# Nanobody designs against trafficking protein particle complex subunit 2-like protein

Target, from Cryptophyceae (possibly one domain of the protein): MIECLCIIEKDNFPALLRVYSGGKDLNKYHYMCYCAIDIFEEKEQAARAGGVGKQVDSYLGTLYPAQEHKIHGYITNTGVRMVMILDEKDGKDGSLVKAFFKKLHSLHAECVSNPFHRDGQPIVSKKLERDLEALVRLWNSDAFSLR

Starting nanobody, numbered sequentially rather than by an antibody scheme: QVQLQESGGGLVQAGGSLRLSCAASGSLSRVLVSGWYRQAPGKEREFVAGIINDGYTNYADSVKGRFTISRDNAKNTVYLQMNSLKPEDTAVYYCAVLEVKRVGRGRGRYKFYDYWGQGTQVTVSS

This is the structural model for those sequences.
């Protein structure tokens, strides 16, 4: 099941953090998402060192090992970083995880195209919240698909 | 640096209400996450409610629908409205905030500061 989603914008600003596990501590997930920043930077640096013009997959796979959690990362071509935290018992494969990130990327892109959106401020969008909650519900009920 | 002071605890009959307040000594504008936690005798401290600086809230299942967290940046205060109180809500309630500061360049350039209050006792009698 999805336990947490996080969107980290430029300058490592946590523009969105949502915890979907009832009774779970927001501070714990906030720490886990911020620990991922160094891993994003390492993977970005490694991709640049691997060759000029090489295309880097936006889905980074599992960012770092953790007990009780599977922590996945995604980075957009504009440098927006996304974190998905799954419980360890979630058996869905990387192709479904990547597909979820692509939908999350689309929702974020719709949000930031709004002329009232301001960089360095939390994302405030009831539409995003509603659409994201629907996606998470599909994932957690095993109804999420690649299409 | 942020210092926290809880207030509003006390003795209340089951079904009653209390409002806890957590006054911060500094501005809450740099505080991303604020939360309430509780610890009953002989139990581990548990999460009760949290609020992010964009107004997003999360609640423990045991309090959902009965408790409401809010924050007032103008008063530098975080609140917990507790309604329909039950004897199992009896605990010491702690306020905590998380502040994130940039402390340098390169890896590990962000540091987290958790600040905790001293706690306030809530006792719900049957």
């Amino acid at each position: 099941m999805i336990e947490c989603l996080c969107i980290i914008e430029k300058d490592n600003f946590p523009a969105l953090l949502r915890v979907y596990s009832g009774g779970k501590d927001l501070n714990k997930y906030h720490y886990m998402c911020y620990c991922a920043i160094d891993i994003f930077e390492e993977k970005e640096q490694a991709a640049r060192a691997g060759g000029v013009g090489k295309q880097v997959d936006s889905y980074l796979g599992t960012l770092y090992p953790a007990q009780e959690h599977k922590i996945h990362g995604y980075i957009t071509n504009t440098g927006v970083r996304m974190v998905m935290i799954l419980d360890e018992k979630d058996g869905k494969d990387g192709s479904l995880v990547k597909a979820f990130f692509k939908k999350l990327h689309s929702l974020h892109a719709e949000c930031v195209s709004n002329p009232f959106h301001r960089d360095g401020q939390p994302i405030v969008s009831k539409k995003l919240e509603r659409d994201l909650e629907a996606l998470v519900r599909l994932w957690n009920s095993d109804a999420f698909s690649l299409r | 640096q942020v210092q926290l002071q809880e207030s509003g605890g006390g003795l209340v009959q089951a079904g009653g209400s209390l409002r806890l307040s957590c006054a911060a000594s500094g501005s809450l504008s740099r505080v991303l996450v604020s939360g309430w936690y509780r610890q009953a005798p002989g139990k581990e401290r548990e999460f009760v409610a949290g609020i992010i600086n964009d107004g997003y809230t999360n609640y423990a299942d045991s309090v959902k629908g009965r408790f409401t967290i809010s924050r007032d940046n103008a008063k530098n205060t975080v609140y917990l409205q507790m309604n329909s109180l039950k004897p199992e809500d009896t605990a010491v309630y702690y306020c905590a905030v998380l502040e994130v500061k940039r402390v340098g360049r390169g890896r590990g350039r962000y540091k987290f500061y958790d600040y905790w209050g001293q706690g306030t006792q809530v006792t719900v009698s049957s």

All structures and binding effects here are computed predictions, not laboratory measurements.

## p.Asp54Ile

The p.Asp54Ile design is a poorer predicted binder than the starting nanobody, which remains the current lead. In CDR2, Asp54 forms a salt bridge with target Arg18 and rests against target Pro122. The variant has no reliable modelled placement, plausibly because isoleucine offers the arginine no opposite charge.

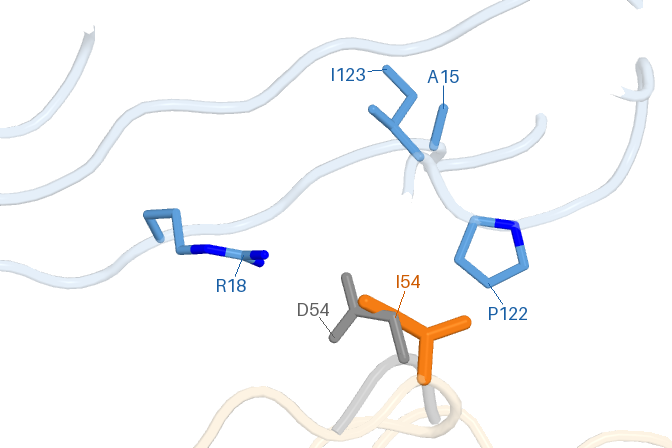
p.Asp54Ile overlaid on the earlier pose near target Arg18 and Pro122, with the old side chain gray, the new one orange and target residues blue. Only one of the repeated predictions is pictured each time, with dashes for its possible hydrogen bonds; the text goes by what most predictions agree on, which may be fewer bonds.

## p.Arg109Ser

Swapping in p.Arg109Ser is predicted to be harmless, with no advantage over the current lead, and is not kept. Neither arginine nor serine at this CDR3 position holds a consistent contact with the target, which may explain why the charge is dispensable here.

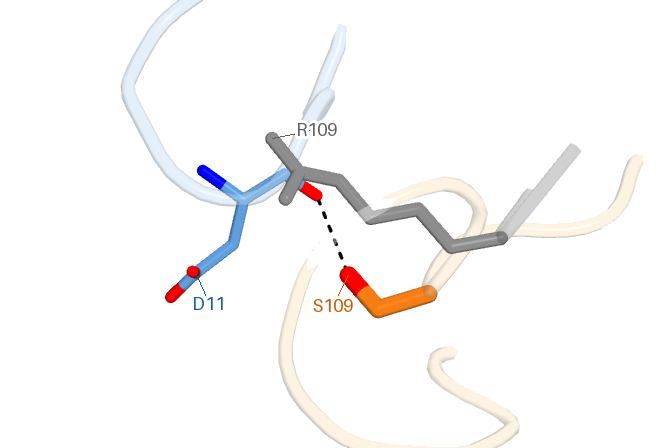
p.Arg109Ser near target Asp11, with the old binder overlaid on the new pose.

## p.Gly50Val/p.Tyr56Thr

The pair p.Gly50Val/p.Tyr56Thr underperforms in silico and is dropped. In the current lead's CDR2, Gly50 grazes target Leu26, while Tyr56 lies against target Arg18 and hydrogen-bonds to the backbone of target Val19. The variant's position on the target is uncertain. Added bulk at 50, the missing ring at 56, or both could be responsible.

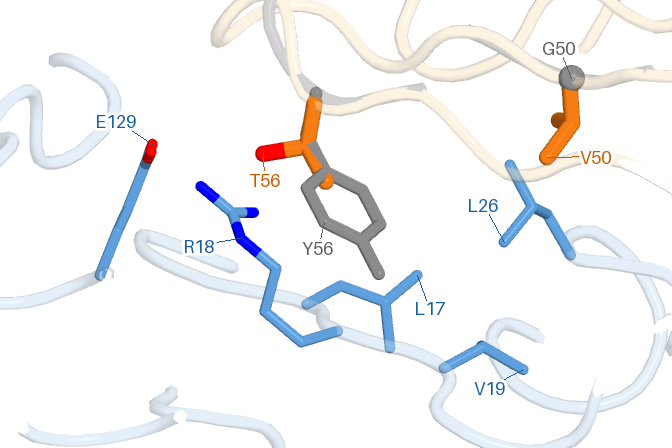
p.Gly50Val/p.Tyr56Thr overlaid on the earlier pose, near target Arg18, Val19 and Leu26.

## p.Leu98Thr/p.Arg107Asn

With p.Leu98Thr/p.Arg107Asn, predicted affinity is about unchanged, so the current lead stays. Both swaps are in CDR3. Leu98 leans on target Asn27 and Tyr31, whereas the smaller, polar Thr98 hydrogen-bonds to that asparagine. Arg107 contacts target Asp38 and forms a salt bridge with target Glu42, but Asn107 only brushes target Glu41. Binder Val33 also loses touch with target Leu26. The new hydrogen bond may offset these losses, or they may matter little.

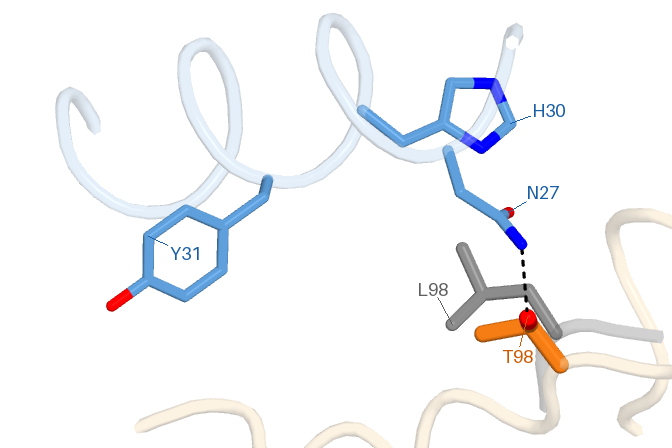
p.Leu98Thr beside target Asn27, His30 and Tyr31.

## p.Asn53Gly/p.Tyr110His

Combining p.Asn53Gly/p.Tyr110His is predicted to be harmful, and neither swap is kept. Asn53 in CDR2 only skims target Pro122, while Tyr110 in CDR3 sits against target Asn12 and Tyr34. No dependable complex emerges for the variant. Glycine could loosen CDR2 and histidine offers a smaller ring, but their effects cannot be separated.

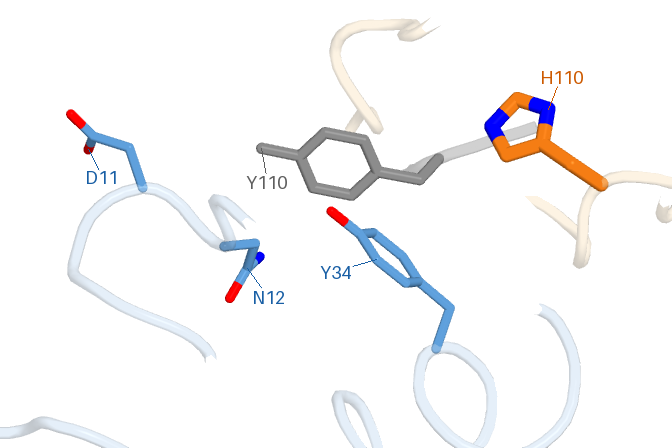
p.Tyr110His overlaid on the earlier pose, near target Asp11, Asn12 and Tyr34.

## p.Asp114Tyr

The p.Asp114Tyr design underperforms the current lead in silico and is set aside. Asp114, near the end of CDR3, has no persistent target contact, yet the tyrosine variant cannot be placed with confidence. The contacts do not explain this result.

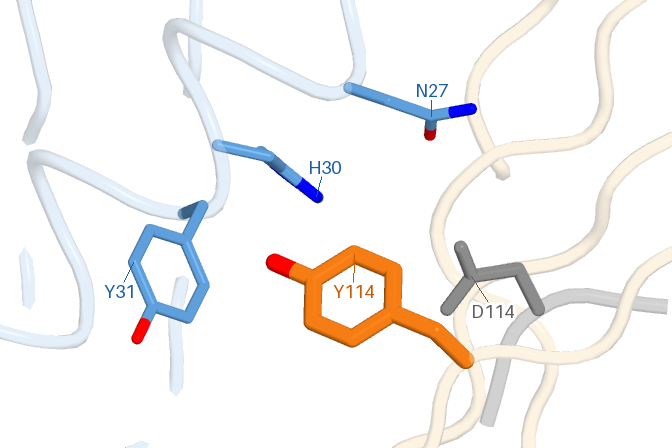
p.Asp114Tyr with target Asn27, His30 and Tyr31.

## p.Ile51Glu/p.Asp54Asn

For the CDR2 pair p.Ile51Glu/p.Asp54Asn, predicted affinity is lower, and the current lead stands. Ile51 makes only glancing contact with target Leu26, and Asp54 supplies the salt bridge to target Arg18. The variant's binding mode is unresolved. Asparagine keeps aspartate's shape without its charge, while glutamate puts a charge where nanobodies usually bury a hydrophobic side chain, so either could be at fault.

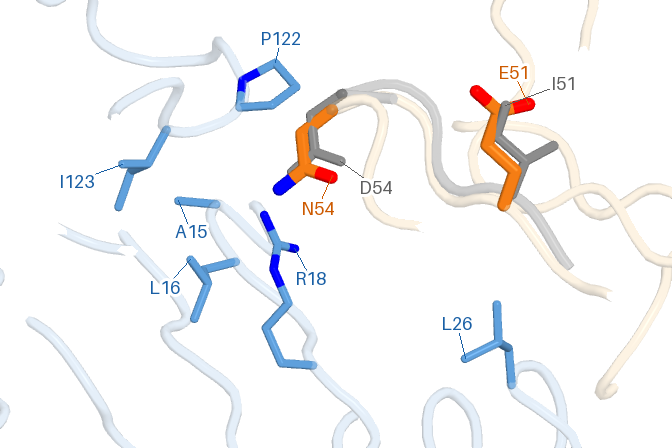
p.Ile51Glu/p.Asp54Asn overlaid on the earlier pose, near target Arg18, Leu26 and Pro122.

## p.Val33Ile/p.Tyr56Ser

The design carrying p.Val33Ile/p.Tyr56Ser is a poorer predicted binder and goes no further. Val33 in CDR1 nestles against Leu26, Asn27 and His30 on a target helix, and Tyr56 covers target Arg18. The variant yields no trustworthy arrangement. Isoleucine may crowd the helix, but this design also removes the Tyr56 ring, so the cause is unclear.

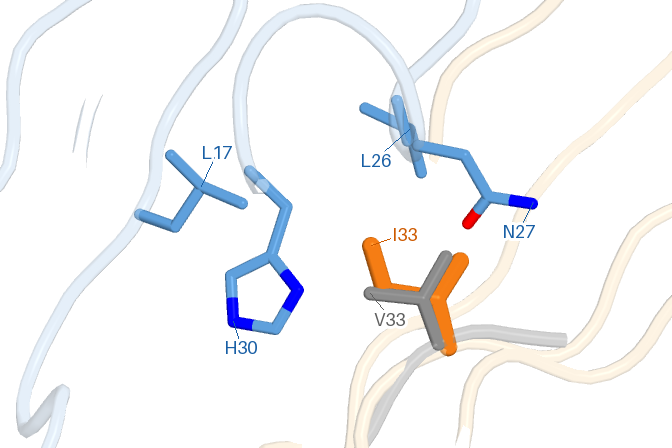
p.Val33Ile overlaid on the earlier pose, near target Leu26, Asn27 and His30.

## p.Asp114Val

The swap p.Asp114Val is predicted to be harmful and is discarded. As with tyrosine, the model finds no convincing placement, although Asp114 has no stable target contact to lose. Since two quite different side chains fare alike, the aspartate may help shape CDR3.

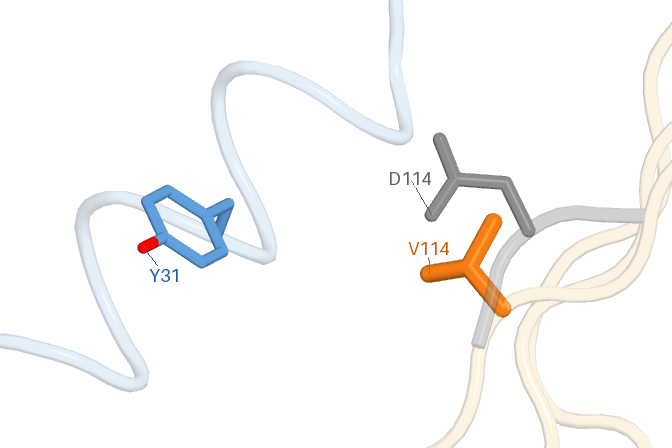
p.Asp114Val with target Tyr31.

## p.Asp54Glu

With p.Asp54Glu, predicted affinity is lower than that of the current lead, which is retained. Glutamate preserves the charge that pairs with target Arg18 but is one methylene longer, and the variant has no well-defined position on the target. Taken with the isoleucine and asparagine designs, this suggests that the spot beside target Arg18 and Pro122 needs both a negative charge and a short reach.

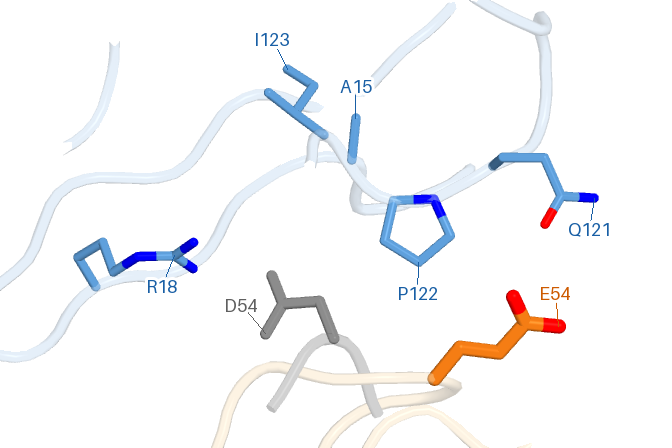
p.Asp54Glu near target Arg18, Gln121 and Pro122.

## p.Gly50Ala

On its own, p.Gly50Ala underperforms in silico and is not adopted. Gly50 lies just within reach of target Leu26, and adding a single methyl group leaves the complex uncertain. There may be no room for a side chain here, which would also fit the earlier valine design.

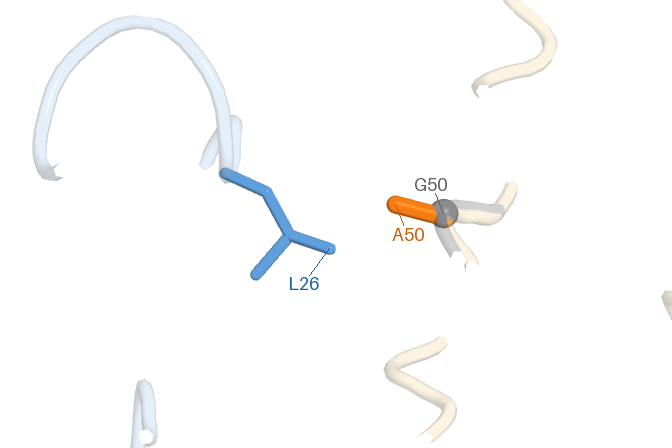
p.Gly50Ala overlaid on the earlier pose, beside target Leu26.

## p.Gly50Asp

The p.Gly50Asp design is a poorer predicted binder, leaving the current lead in place. It introduces a carboxylate where glycine skirts the hydrophobic target Leu26, and no credible placement results. Because valine and alanine designs also fall behind, crowding is a simpler inference than charge alone.

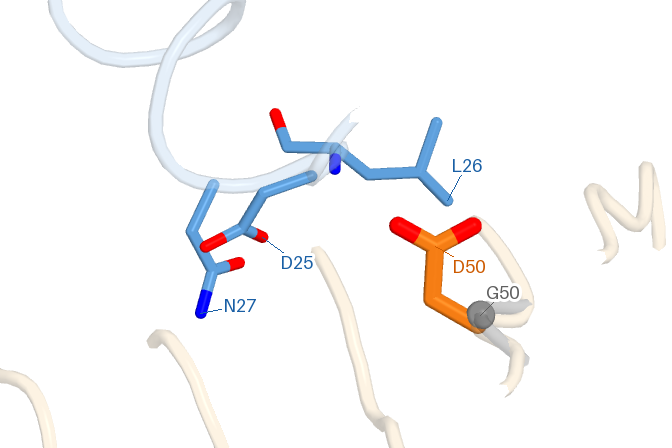
p.Gly50Asp overlaid on the earlier pose, near target Asp25, Leu26 and Asn27.

## p.Arg109Phe

Introducing p.Arg109Phe is predicted to be harmful, so the swap is dropped. Arg109 has no lasting target contact in the current lead, yet the phenylalanine variant cannot be reliably positioned. Contacts offer no explanation, though the tolerance of serine suggests that this part of CDR3 prefers a polar residue.

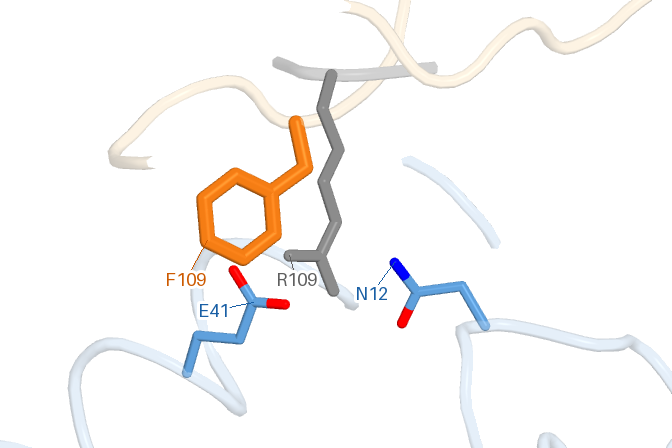
p.Arg109Phe with target Asn12 and Glu41.

## p.Ile52Leu/p.Val100Arg

The pair p.Ile52Leu/p.Val100Arg outperforms the starting nanobody in silico and becomes the current lead. In CDR2, Ile52 touches target Leu17, while the differently branched Leu52 reaches target Leu26 as well, linking hydrophobic residues on a strand and a helix. In CDR3, Val100 rests on target Tyr34, whereas the longer Arg100 hydrogen-bonds to the backbone of target Asp11 and lies against target Phe13.

The gain comes despite binder Arg107 losing its salt bridge to target Glu42 and binder Phe112 losing contact with target Tyr31. Neither swap is tested alone, so the credit belongs to the pair.

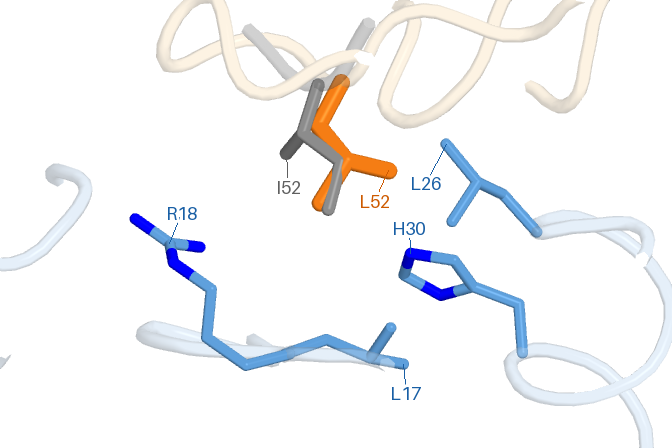
p.Ile52Leu among target Leu17, Arg18, Leu26 and His30.

## p.Leu98Phe

Adding p.Leu98Phe gives a far better predicted binder, which takes over as the current lead. Leu98, which in the previous lead contacts target His30, gives way to a ring that lies against target Asn27. The rest of CDR3 adjusts: Arg100 trades its bond to the target Asp11 backbone for a hydrogen bond to target Asn27 and contact with target Tyr34, and Tyr110 gains a hydrogen bond to target Asn12.

The larger, flat side chain probably helps seat the whole loop against the target helix. The earlier threonine design, roughly neutral alongside another swap, suggests that a ring is an advantage here without being essential.

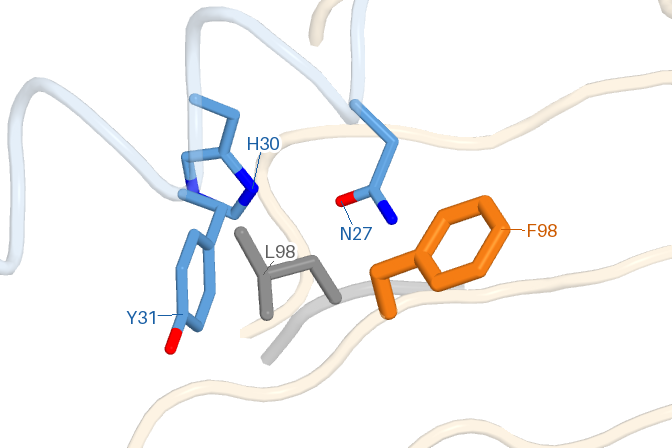
p.Leu98Phe beside target Asn27, His30 and Tyr31.

## p.Asn58His

With p.Asn58His, predicted affinity is higher again, and this design is carried forward as the current lead. Asn58 in CDR2 hydrogen-bonds to the backbone of target Lys24 and touches target Leu26. Histidine keeps both interactions, adding contact with target Val19 and a hydrogen bond to the backbone of target Ser21. Its ring can both donate and accept hydrogen bonds, which seems to suit a site where exposed loop backbone meets hydrophobic side chains.

In the binder framework, Phe47 shifts from target Gly23 to Leu26, and Asp61 comes against target Gly22.

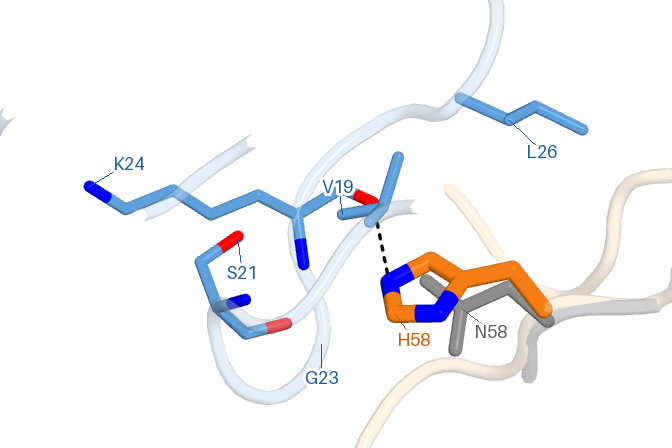
p.Asn58His among target Val19, Ser21, Lys24 and Leu26.

## p.Tyr56Gln/p.Arg102Leu

The p.Tyr56Gln/p.Arg102Leu design is a far poorer predicted binder than the current lead and is discarded. Tyr56 spans target Arg18 and Leu26 and hydrogen-bonds to the target Val19 backbone, but Gln56 retains only the arginine contact. In CDR3, Arg102 grazes target Asn12, and Leu102 has no regular partner.

Binder Leu32 gains contact with target Pro14, but binder Val33, Asp54 and Asp61 lose contact with target Asn27, Pro122 and Gly22, respectively. The contacts point toward the missing tyrosine as the larger problem, although neither swap is isolated.

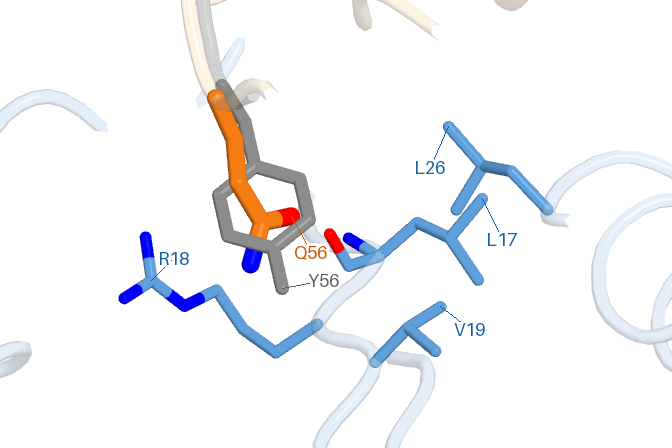
p.Tyr56Gln near target Leu17, Arg18, Val19 and Leu26.

## p.Arg107Lys

The conservative p.Arg107Lys is predicted to be harmless but brings no gain, so the current lead keeps its arginine. In that lead, Arg107 again forms a salt bridge with target Glu42, whereas Lys107 only brushes target Asp38 and Glu42. As the earlier asparagine design also suggests, this bridge appears to contribute little.

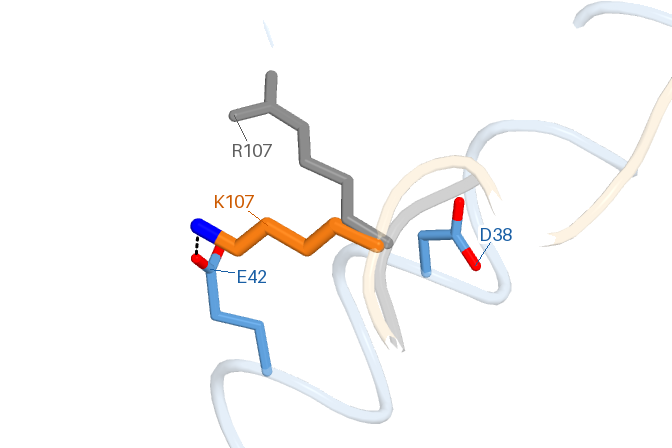
p.Arg107Lys near target Asp38 and Glu42.

## The resulting design

The best design overall carries p.Ile52Leu/p.Asn58His/p.Leu98Phe/p.Val100Arg. It is a far better predicted binder than the starting nanobody, and its interface is modelled with confidence.

Final sequence: QVQLQESGGGLVQAGGSLRLSCAASGSLSRVLVSGWYRQAPGKEREFVAGILNDGYTHYADSVKGRFTISRDNAKNTVYLQMNSLKPEDTAVYYCAVFERKRVGRGRGRYKFYDYWGQGTQVTVSS

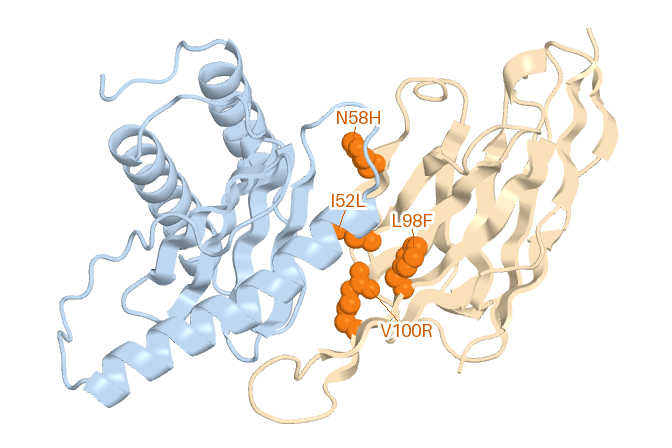
The whole final complex, with the target pale blue, the binder pale orange and side chains that differ from the start as orange spheres.

## What the predictions favor against this target

Around the target strand bearing Leu17, Arg18 and Val19, the predictions favor a closely fitted CDR2. Binder position 54 needs a short acidic side chain to pair with target Arg18. Tyrosine appears to suit position 56, though every replacement comes with a second swap. Histidine at 58 combines hydrophobic contact with hydrogen bonds to the target's loop backbone. Target Leu26 is a hub, met by binder Val33, Phe47, Leu52, Tyr56 and His58, while framework Tyr37 hydrogen-bonds to the adjacent target Asp25.

Along the target helix from Asn27 to Tyr34, the predictions favor large CDR3 side chains. Phenylalanine at 98 gives the largest single-swap gain. Arg100, introduced together with Leu52, hydrogen-bonds to target Asn27 and joins binder Tyr110 and Phe112 against target Tyr34. Farther along, binder Arg107 and Arg109 form salt bridges with the target's acidic Asp38, Glu41 and Glu42 in the final model. These look secondary, since lysine at 107 and, in the starting design, serine at 109 make little predicted difference.

The changes to avoid in the binder, on these predictions, are adding a side chain at Gly50, lengthening or neutralizing Asp54, and removing the Tyr56 ring. Hydrophobic or aromatic replacements at 109 and 114 are also disfavored, even though neither position consistently touches the target in the starting design.